User: The target is a GYD family protein: MPTYAAIATIETGQFQNAQELAAIWGDVRADLEAQDCDLQDAYVLLGERDVLLVFDAPDREAALQASIAAERYGIDMQTMEAMDVEKLGDVVQDL
The starting antibody Fv, numbered sequentially along each chain, is: VH: EVQLVESGGGLVQPGGSLRLSCAASGFKFSAYAMSWVRQAPGKGLEWVSVIWASEPINYADSVKGRFTISRHNSKNTLYLQMNSLRAEDTAVYYCARDFLGMDVWGQGTTVTVSS VL: DIVMTQSPSFLSASVGDRVTITCRASQGINEVDLAWYQQKPGKAPKLLIYAASNLQSGVPSRFSGSGSGTEFTLTISSLQPEDFATYYCQQSKVKSPYTFGQGTKLEIK

Reply: The structures and binding outcomes here are all predictions, with no affinity measurements behind them.

User: What does VH F99Y with VL K95L do?

Reply: The variant is inferior by the score, so the start remains the working design. VH Y99 keeps most of the phenylalanine's packing, trading target Q65 for A34. VL L95 rests on target F15 and E20, but gives up the lysine's salt bridge to E20 and hydrogen bond to the Q14 backbone. Either mutation could be responsible.

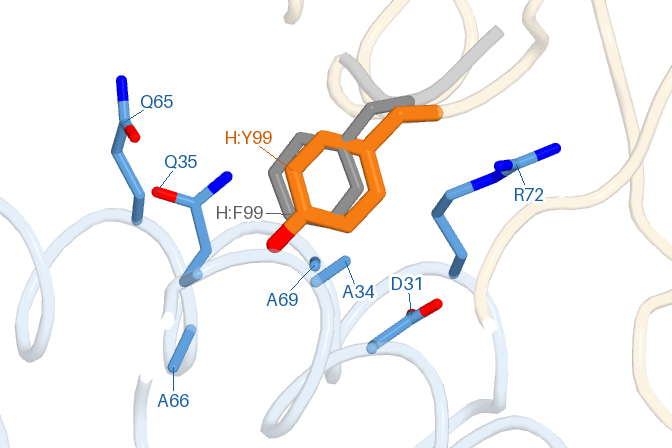
VH F99Y near target D31, A34, Q65 and R72, with the old side chain gray, the new one orange and target residues blue. Dashes in these pictures mark polar contacts in a single prediction; only those that persist from model to model count as bonds in the text.

User: And VH M102L with VL N30K?

Reply: This pair is computed to be favorable and becomes the working design. VL N30 only grazed target E71, whereas the longer lysine hydrogen-bonds to its backbone. VH F99 also picks up target A34. Neither residue at VH 102 makes steady contact, though an indirect contribution is possible.

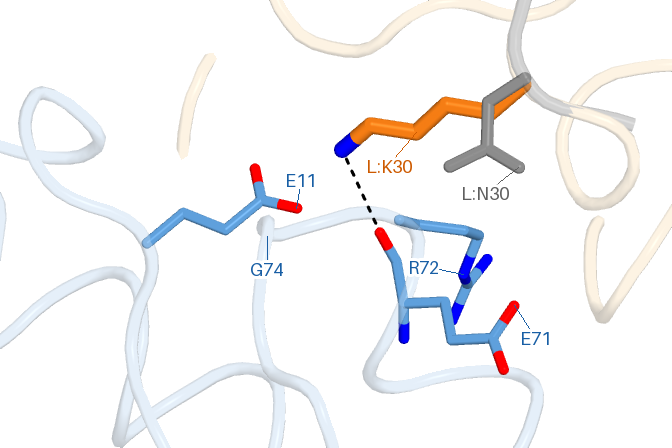
VL N30K beside target E11, E71 and R72.

User: What about VH F99L with VL D33S?

Reply: It is far inferior by the score and is dropped. VH F99 lay against target D31, A34, Q35, Q65 and A69, while VL D33 hardly reached target R72. Leucine may fill the ring's space poorly, but the variant has no reliable pose to check that against.

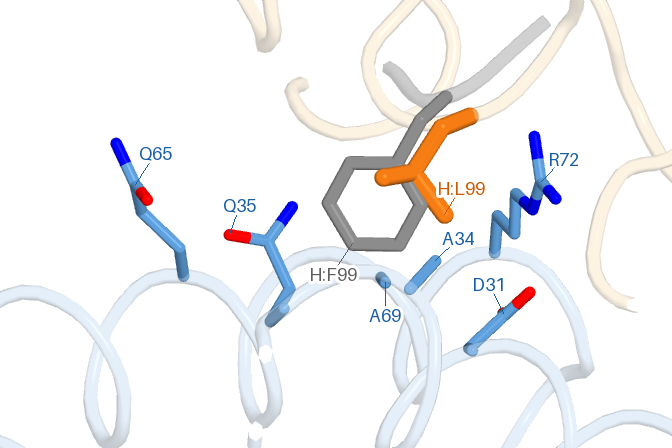
VH F99L among target D31, Q35, Q65 and A69.

User: How does VH E55G with VL K95Y fare?

Reply: Superior by the score, it becomes the working design. VL K95 was by now only brushing target Q14 and E20; tyrosine packs against target F15, A23 and Y73 and hydrogen-bonds to D27 and the A23 backbone. VH G55 makes no steady contact, but removing a carboxylate near target D27 may ease repulsion. VH A53 and S54 both gain hydrogen bonds to that aspartate.

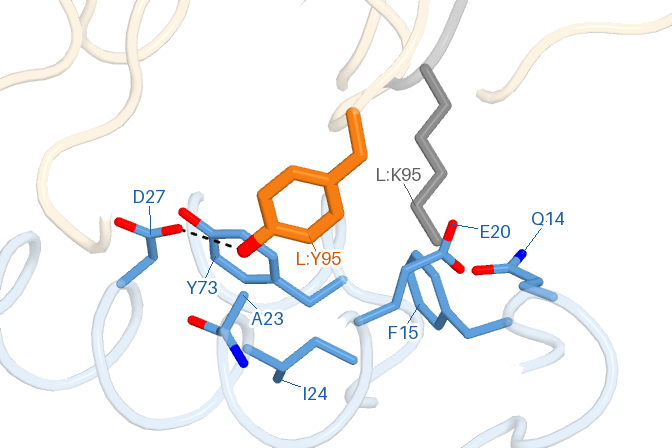
VL K95Y with target F15, A23, D27 and Y73.

User: What happens with VH D98S alone?

Reply: The mutation is computed to be favorable and joins the working design. The aspartate's salt bridge to target R72 disappears and serine makes no steady contact, yet the VH F99 backbone regains a hydrogen bond to R72. Perhaps the salt bridge did not repay the cost of pulling a charge out of water.

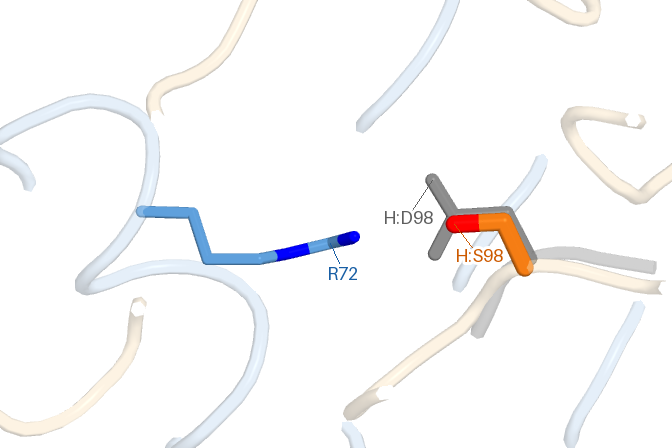
VH D98S next to target R72.

User: And VH S54T with VL A51P?

Reply: That is computed to be strongly unfavorable, and neither is kept. VH T54 retains the serine's hydrogen bonds to target D27 but loses A23, and neighboring VH A53 and P56 lose contacts too. VL A51 only skimmed target I68, and proline has no steady contact. Threonine's branching or proline's backbone constraint could be distorting a loop.

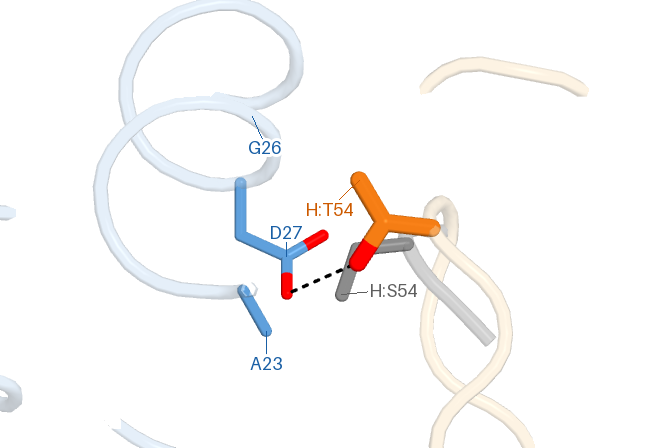
VH S54T beside target A23, G26 and D27.

User: What do the aromatics in VL V32Y/D33W do?

Reply: The score is essentially unchanged, so the working design stays. VL W33 packs against target R72 and hydrogen-bonds to its backbone, where aspartate scarcely touched. VL Y32 keeps the valine's contacts with target E71 and R72 but loses I68. Gains and losses may cancel.

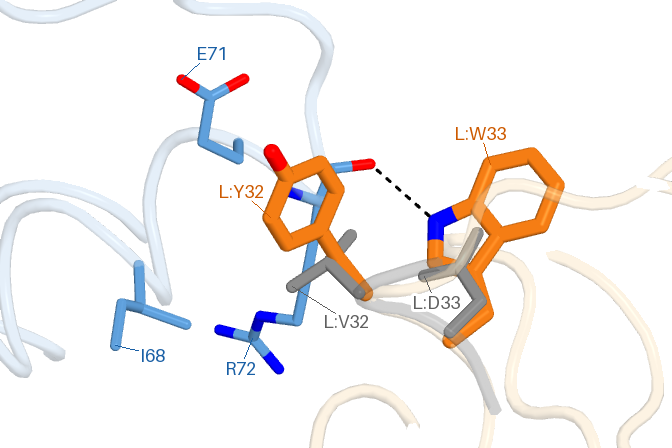
VL V32Y/D33W near target I68, E71 and R72.

User: How about VH Y32L with VL V32K?

Reply: This variant is much inferior by the score and is set aside. VH Y32 packed on target A34 and hydrogen-bonded to its backbone, a bond leucine's side chain cannot make. VL V32 sat against target I68, E71 and R72, where lysine might be repelled by the arginine. With no trustworthy pose, both explanations are conjecture.

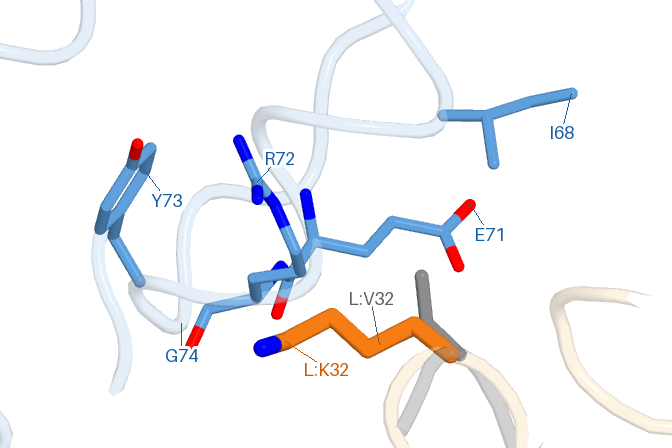
VL V32K near target I68, E71 and R72, with the variant laid onto the earlier design's pose.

User: Does VH P56V change anything?

Reply: It is computed to be about neutral and is not adopted. Proline packed against target A23, which valine barely reaches. VH S54 loses some contacts while VH W52 gains target Y73. The proline's packing appears dispensable.

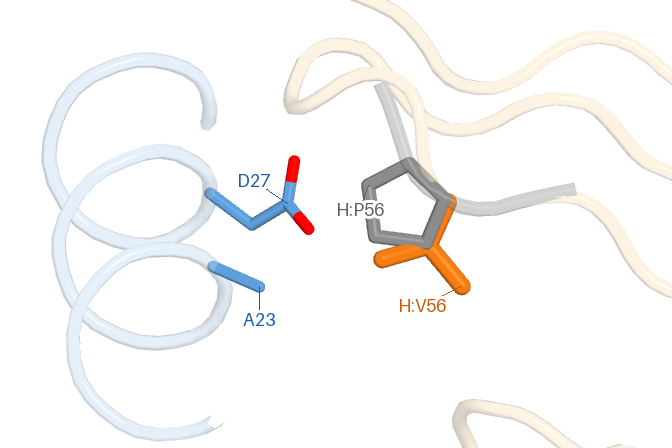
VH P56V beside target A23 and D27.

User: What about VH Y32A?

Reply: By the score it is inferior, so tyrosine stays. Alanine loses both the packing on target A34 and the hydrogen bond to its backbone. New contacts from VH A31 to target A30 and VH L100 to target Q65 apparently do not compensate.

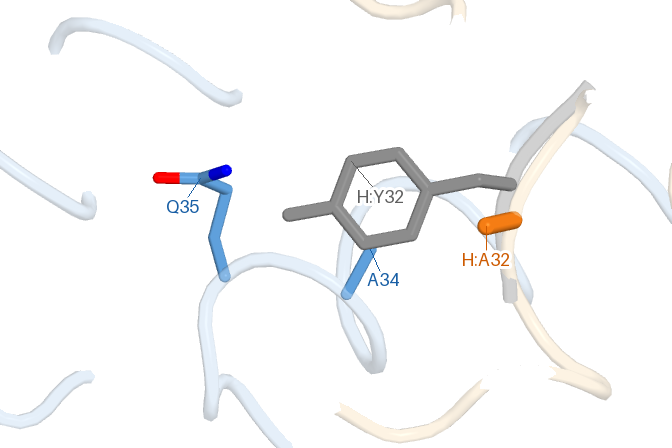
VH Y32A near target A34 and Q35.

User: And VH K28D with VL Y50K?

Reply: The pair is computed to be highly unfavorable and is discarded. VH K28 formed a salt bridge with target D36 and a hydrogen bond to the E33 backbone; aspartate instead puts negative charge near E33. VL K50 loses the tyrosine's hydrogen bond to target Q65. Both changes plausibly hurt.

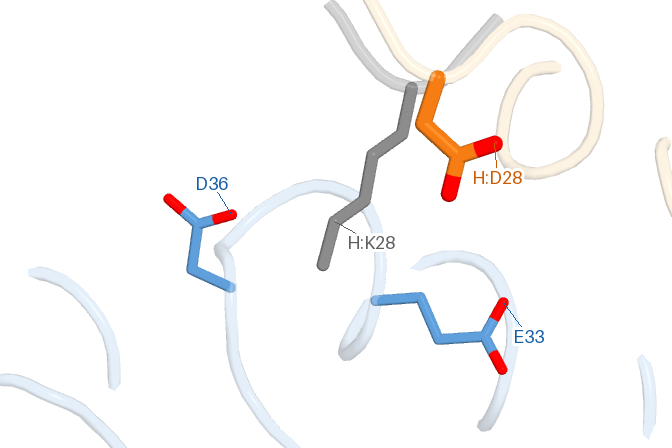
VH K28D facing target E33 and D36.

User: What does VH S54R/P56D give?

Reply: A variant that is inferior by the score and goes no further. Despite its positive charge, VH R54 forms no salt bridge with target D27, and the serine's hydrogen bonds to it vanish, as does that of VH A53. VH D56 loses the proline's contact with target A23. Arginine may be too bulky for this network.

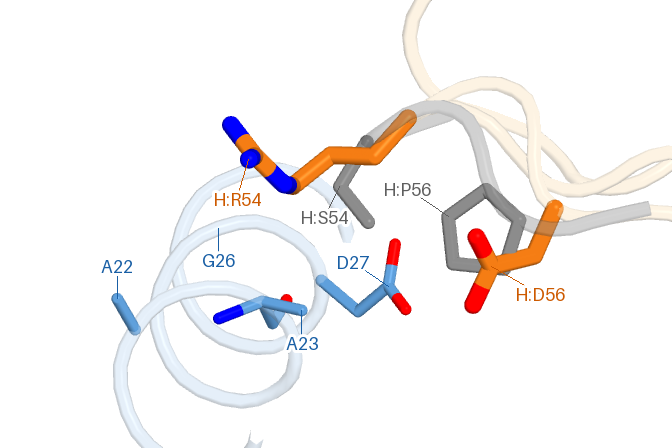
VH S54R/P56D near target A23, G26 and D27.

User: How does VH Y32M with VL Y95G compare?

Reply: It is inferior by a wide margin in the score, leaving the working design as it was. VH M32 still packs on target A34 but lacks the tyrosine's hydrogen bond. Glycine at VL 95 forfeits the packing on target A23 and Y73 and the hydrogen bonds to A23 and D27. The two losses cannot be weighed separately here.

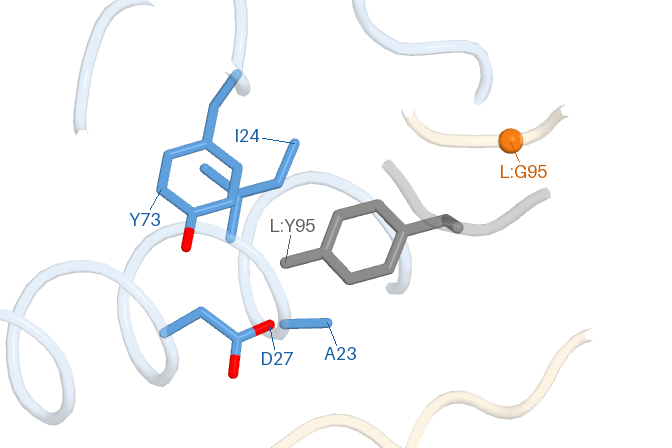
VL Y95G with target A23, D27 and Y73.

User: And VH A31K/F99S?

Reply: These are computed to be very unfavorable together and are not retained. VH K31 gains a salt bridge to target E33 but loses the alanine's contact with A34. VH S99 offers one hydrogen bond to target Q35 in place of the ring's packing across D31, Q35, Q65 and A69. The new polar contacts probably cannot replace that surface.

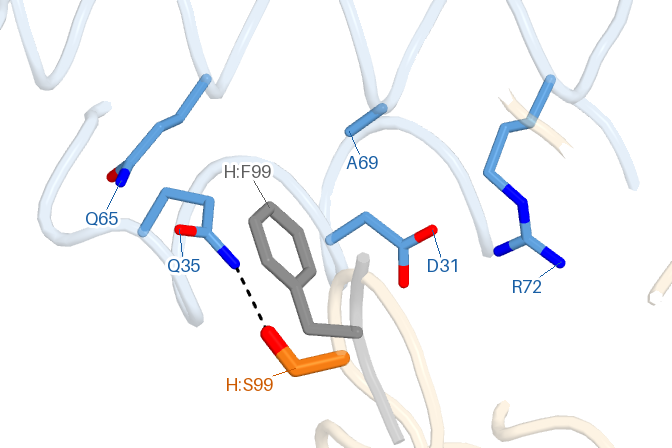
VH F99S among target D31, Q35, Q65 and A69.

User: What about VL Y95I by itself?

Reply: Far inferior by the score, it is rejected. Isoleucine makes no steady target contact, so the tyrosine's links to target A23, D27 and Y73 all go. As this is the only mutation, it suggests that hydrophobicity is insufficient without the ring's reach and its hydroxyl.

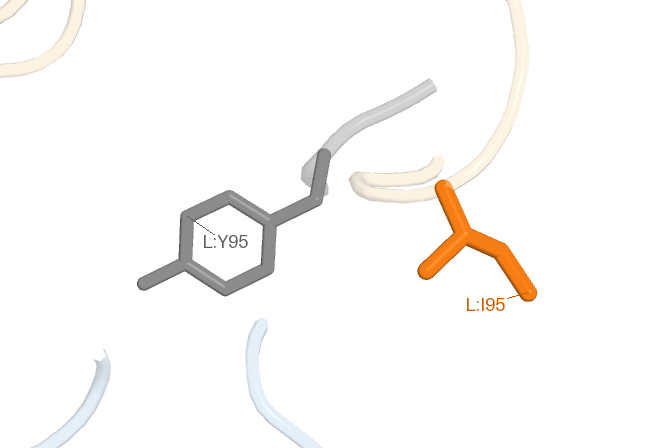
VL Y95I, with the old binder laid onto the new pose and no target residue close enough to draw.

User: And VH F99Y with VL Y95K?

Reply: The combination is computed to be strongly unfavorable and is not carried forward. VH Y99 preserves the phenylalanine's contacts, adding target A34 and a hydrogen bond to the D31 backbone. VL K95 forms a salt bridge with target D27 but loses A23 and Y73, while VH W52 and A53 lose their D27 contacts. Losing VL Y95 is the likelier cause, although VH F99Y is never tested alone.

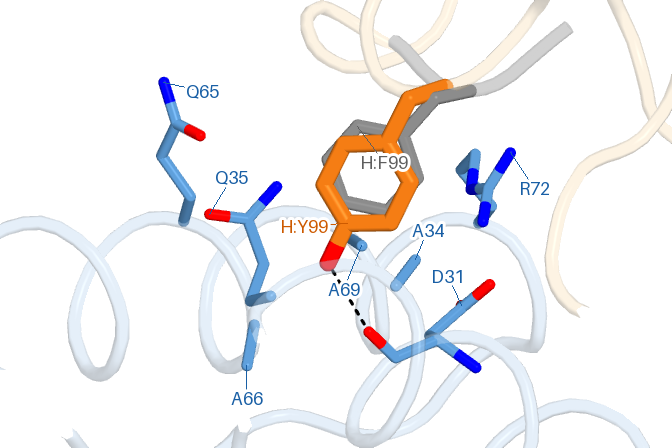
VH F99Y near target D31, A34, Q65 and R72.

User: Which design is best overall, and what does this target want?

Reply: The best carries VH E55G/D98S/M102L and VL N30K/K95Y. It is far superior to the start by the score, with a confidently predicted interface: VH: EVQLVESGGGLVQPGGSLRLSCAASGFKFSAYAMSWVRQAPGKGLEWVSVIWASGPINYADSVKGRFTISRHNSKNTLYLQMNSLRAEDTAVYYCARSFLGLDVWGQGTTVTVSS VL: DIVMTQSPSFLSASVGDRVTITCRASQGIKEVDLAWYQQKPGKAPKLLIYAASNLQSGVPSRFSGSGSGTEFTLTISSLQPEDFATYYCQQSKVYSPYTFGQGTKLEIK

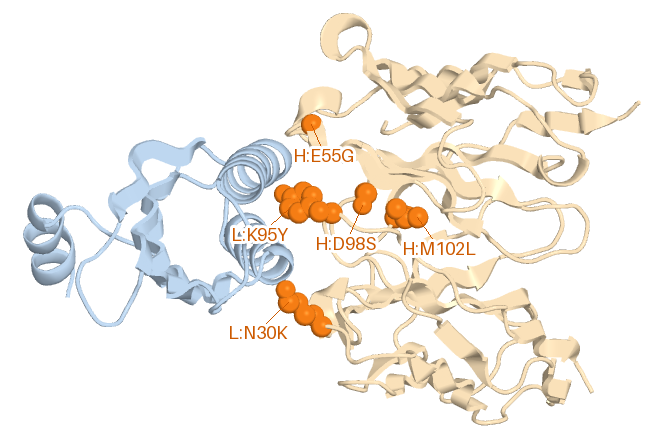
The final complex, with the target pale blue, the binder pale orange and side chains that differ from the start as orange spheres.

The predictions favor aromatic side chains against the target's helices. Single mutations support tyrosine at VL 95, reaching target A23, D27 and Y73, and at VH 32, holding target A34. Phenylalanine at VH 99 spans target D31, Q35, Q65 and A69, though its replacements were only tested in pairs.

Paired mutations also point to a small serine at VH 54 and no acid at VH 55 near target D27, lysine at VH 28 by target E33 and D36, and tyrosine at VL 50 for target Q65. Around target R72, the modelled preference is for serine over aspartate at VH 98, with lysine at VL 30 reaching the target backbone. VH 56 tolerates valine, and VL 32 and 33 tolerate aromatics together.

The predictions argue against shrinking the key rings, placing negative charge beside the target's acidic residues, and trading broad packing for an isolated salt bridge.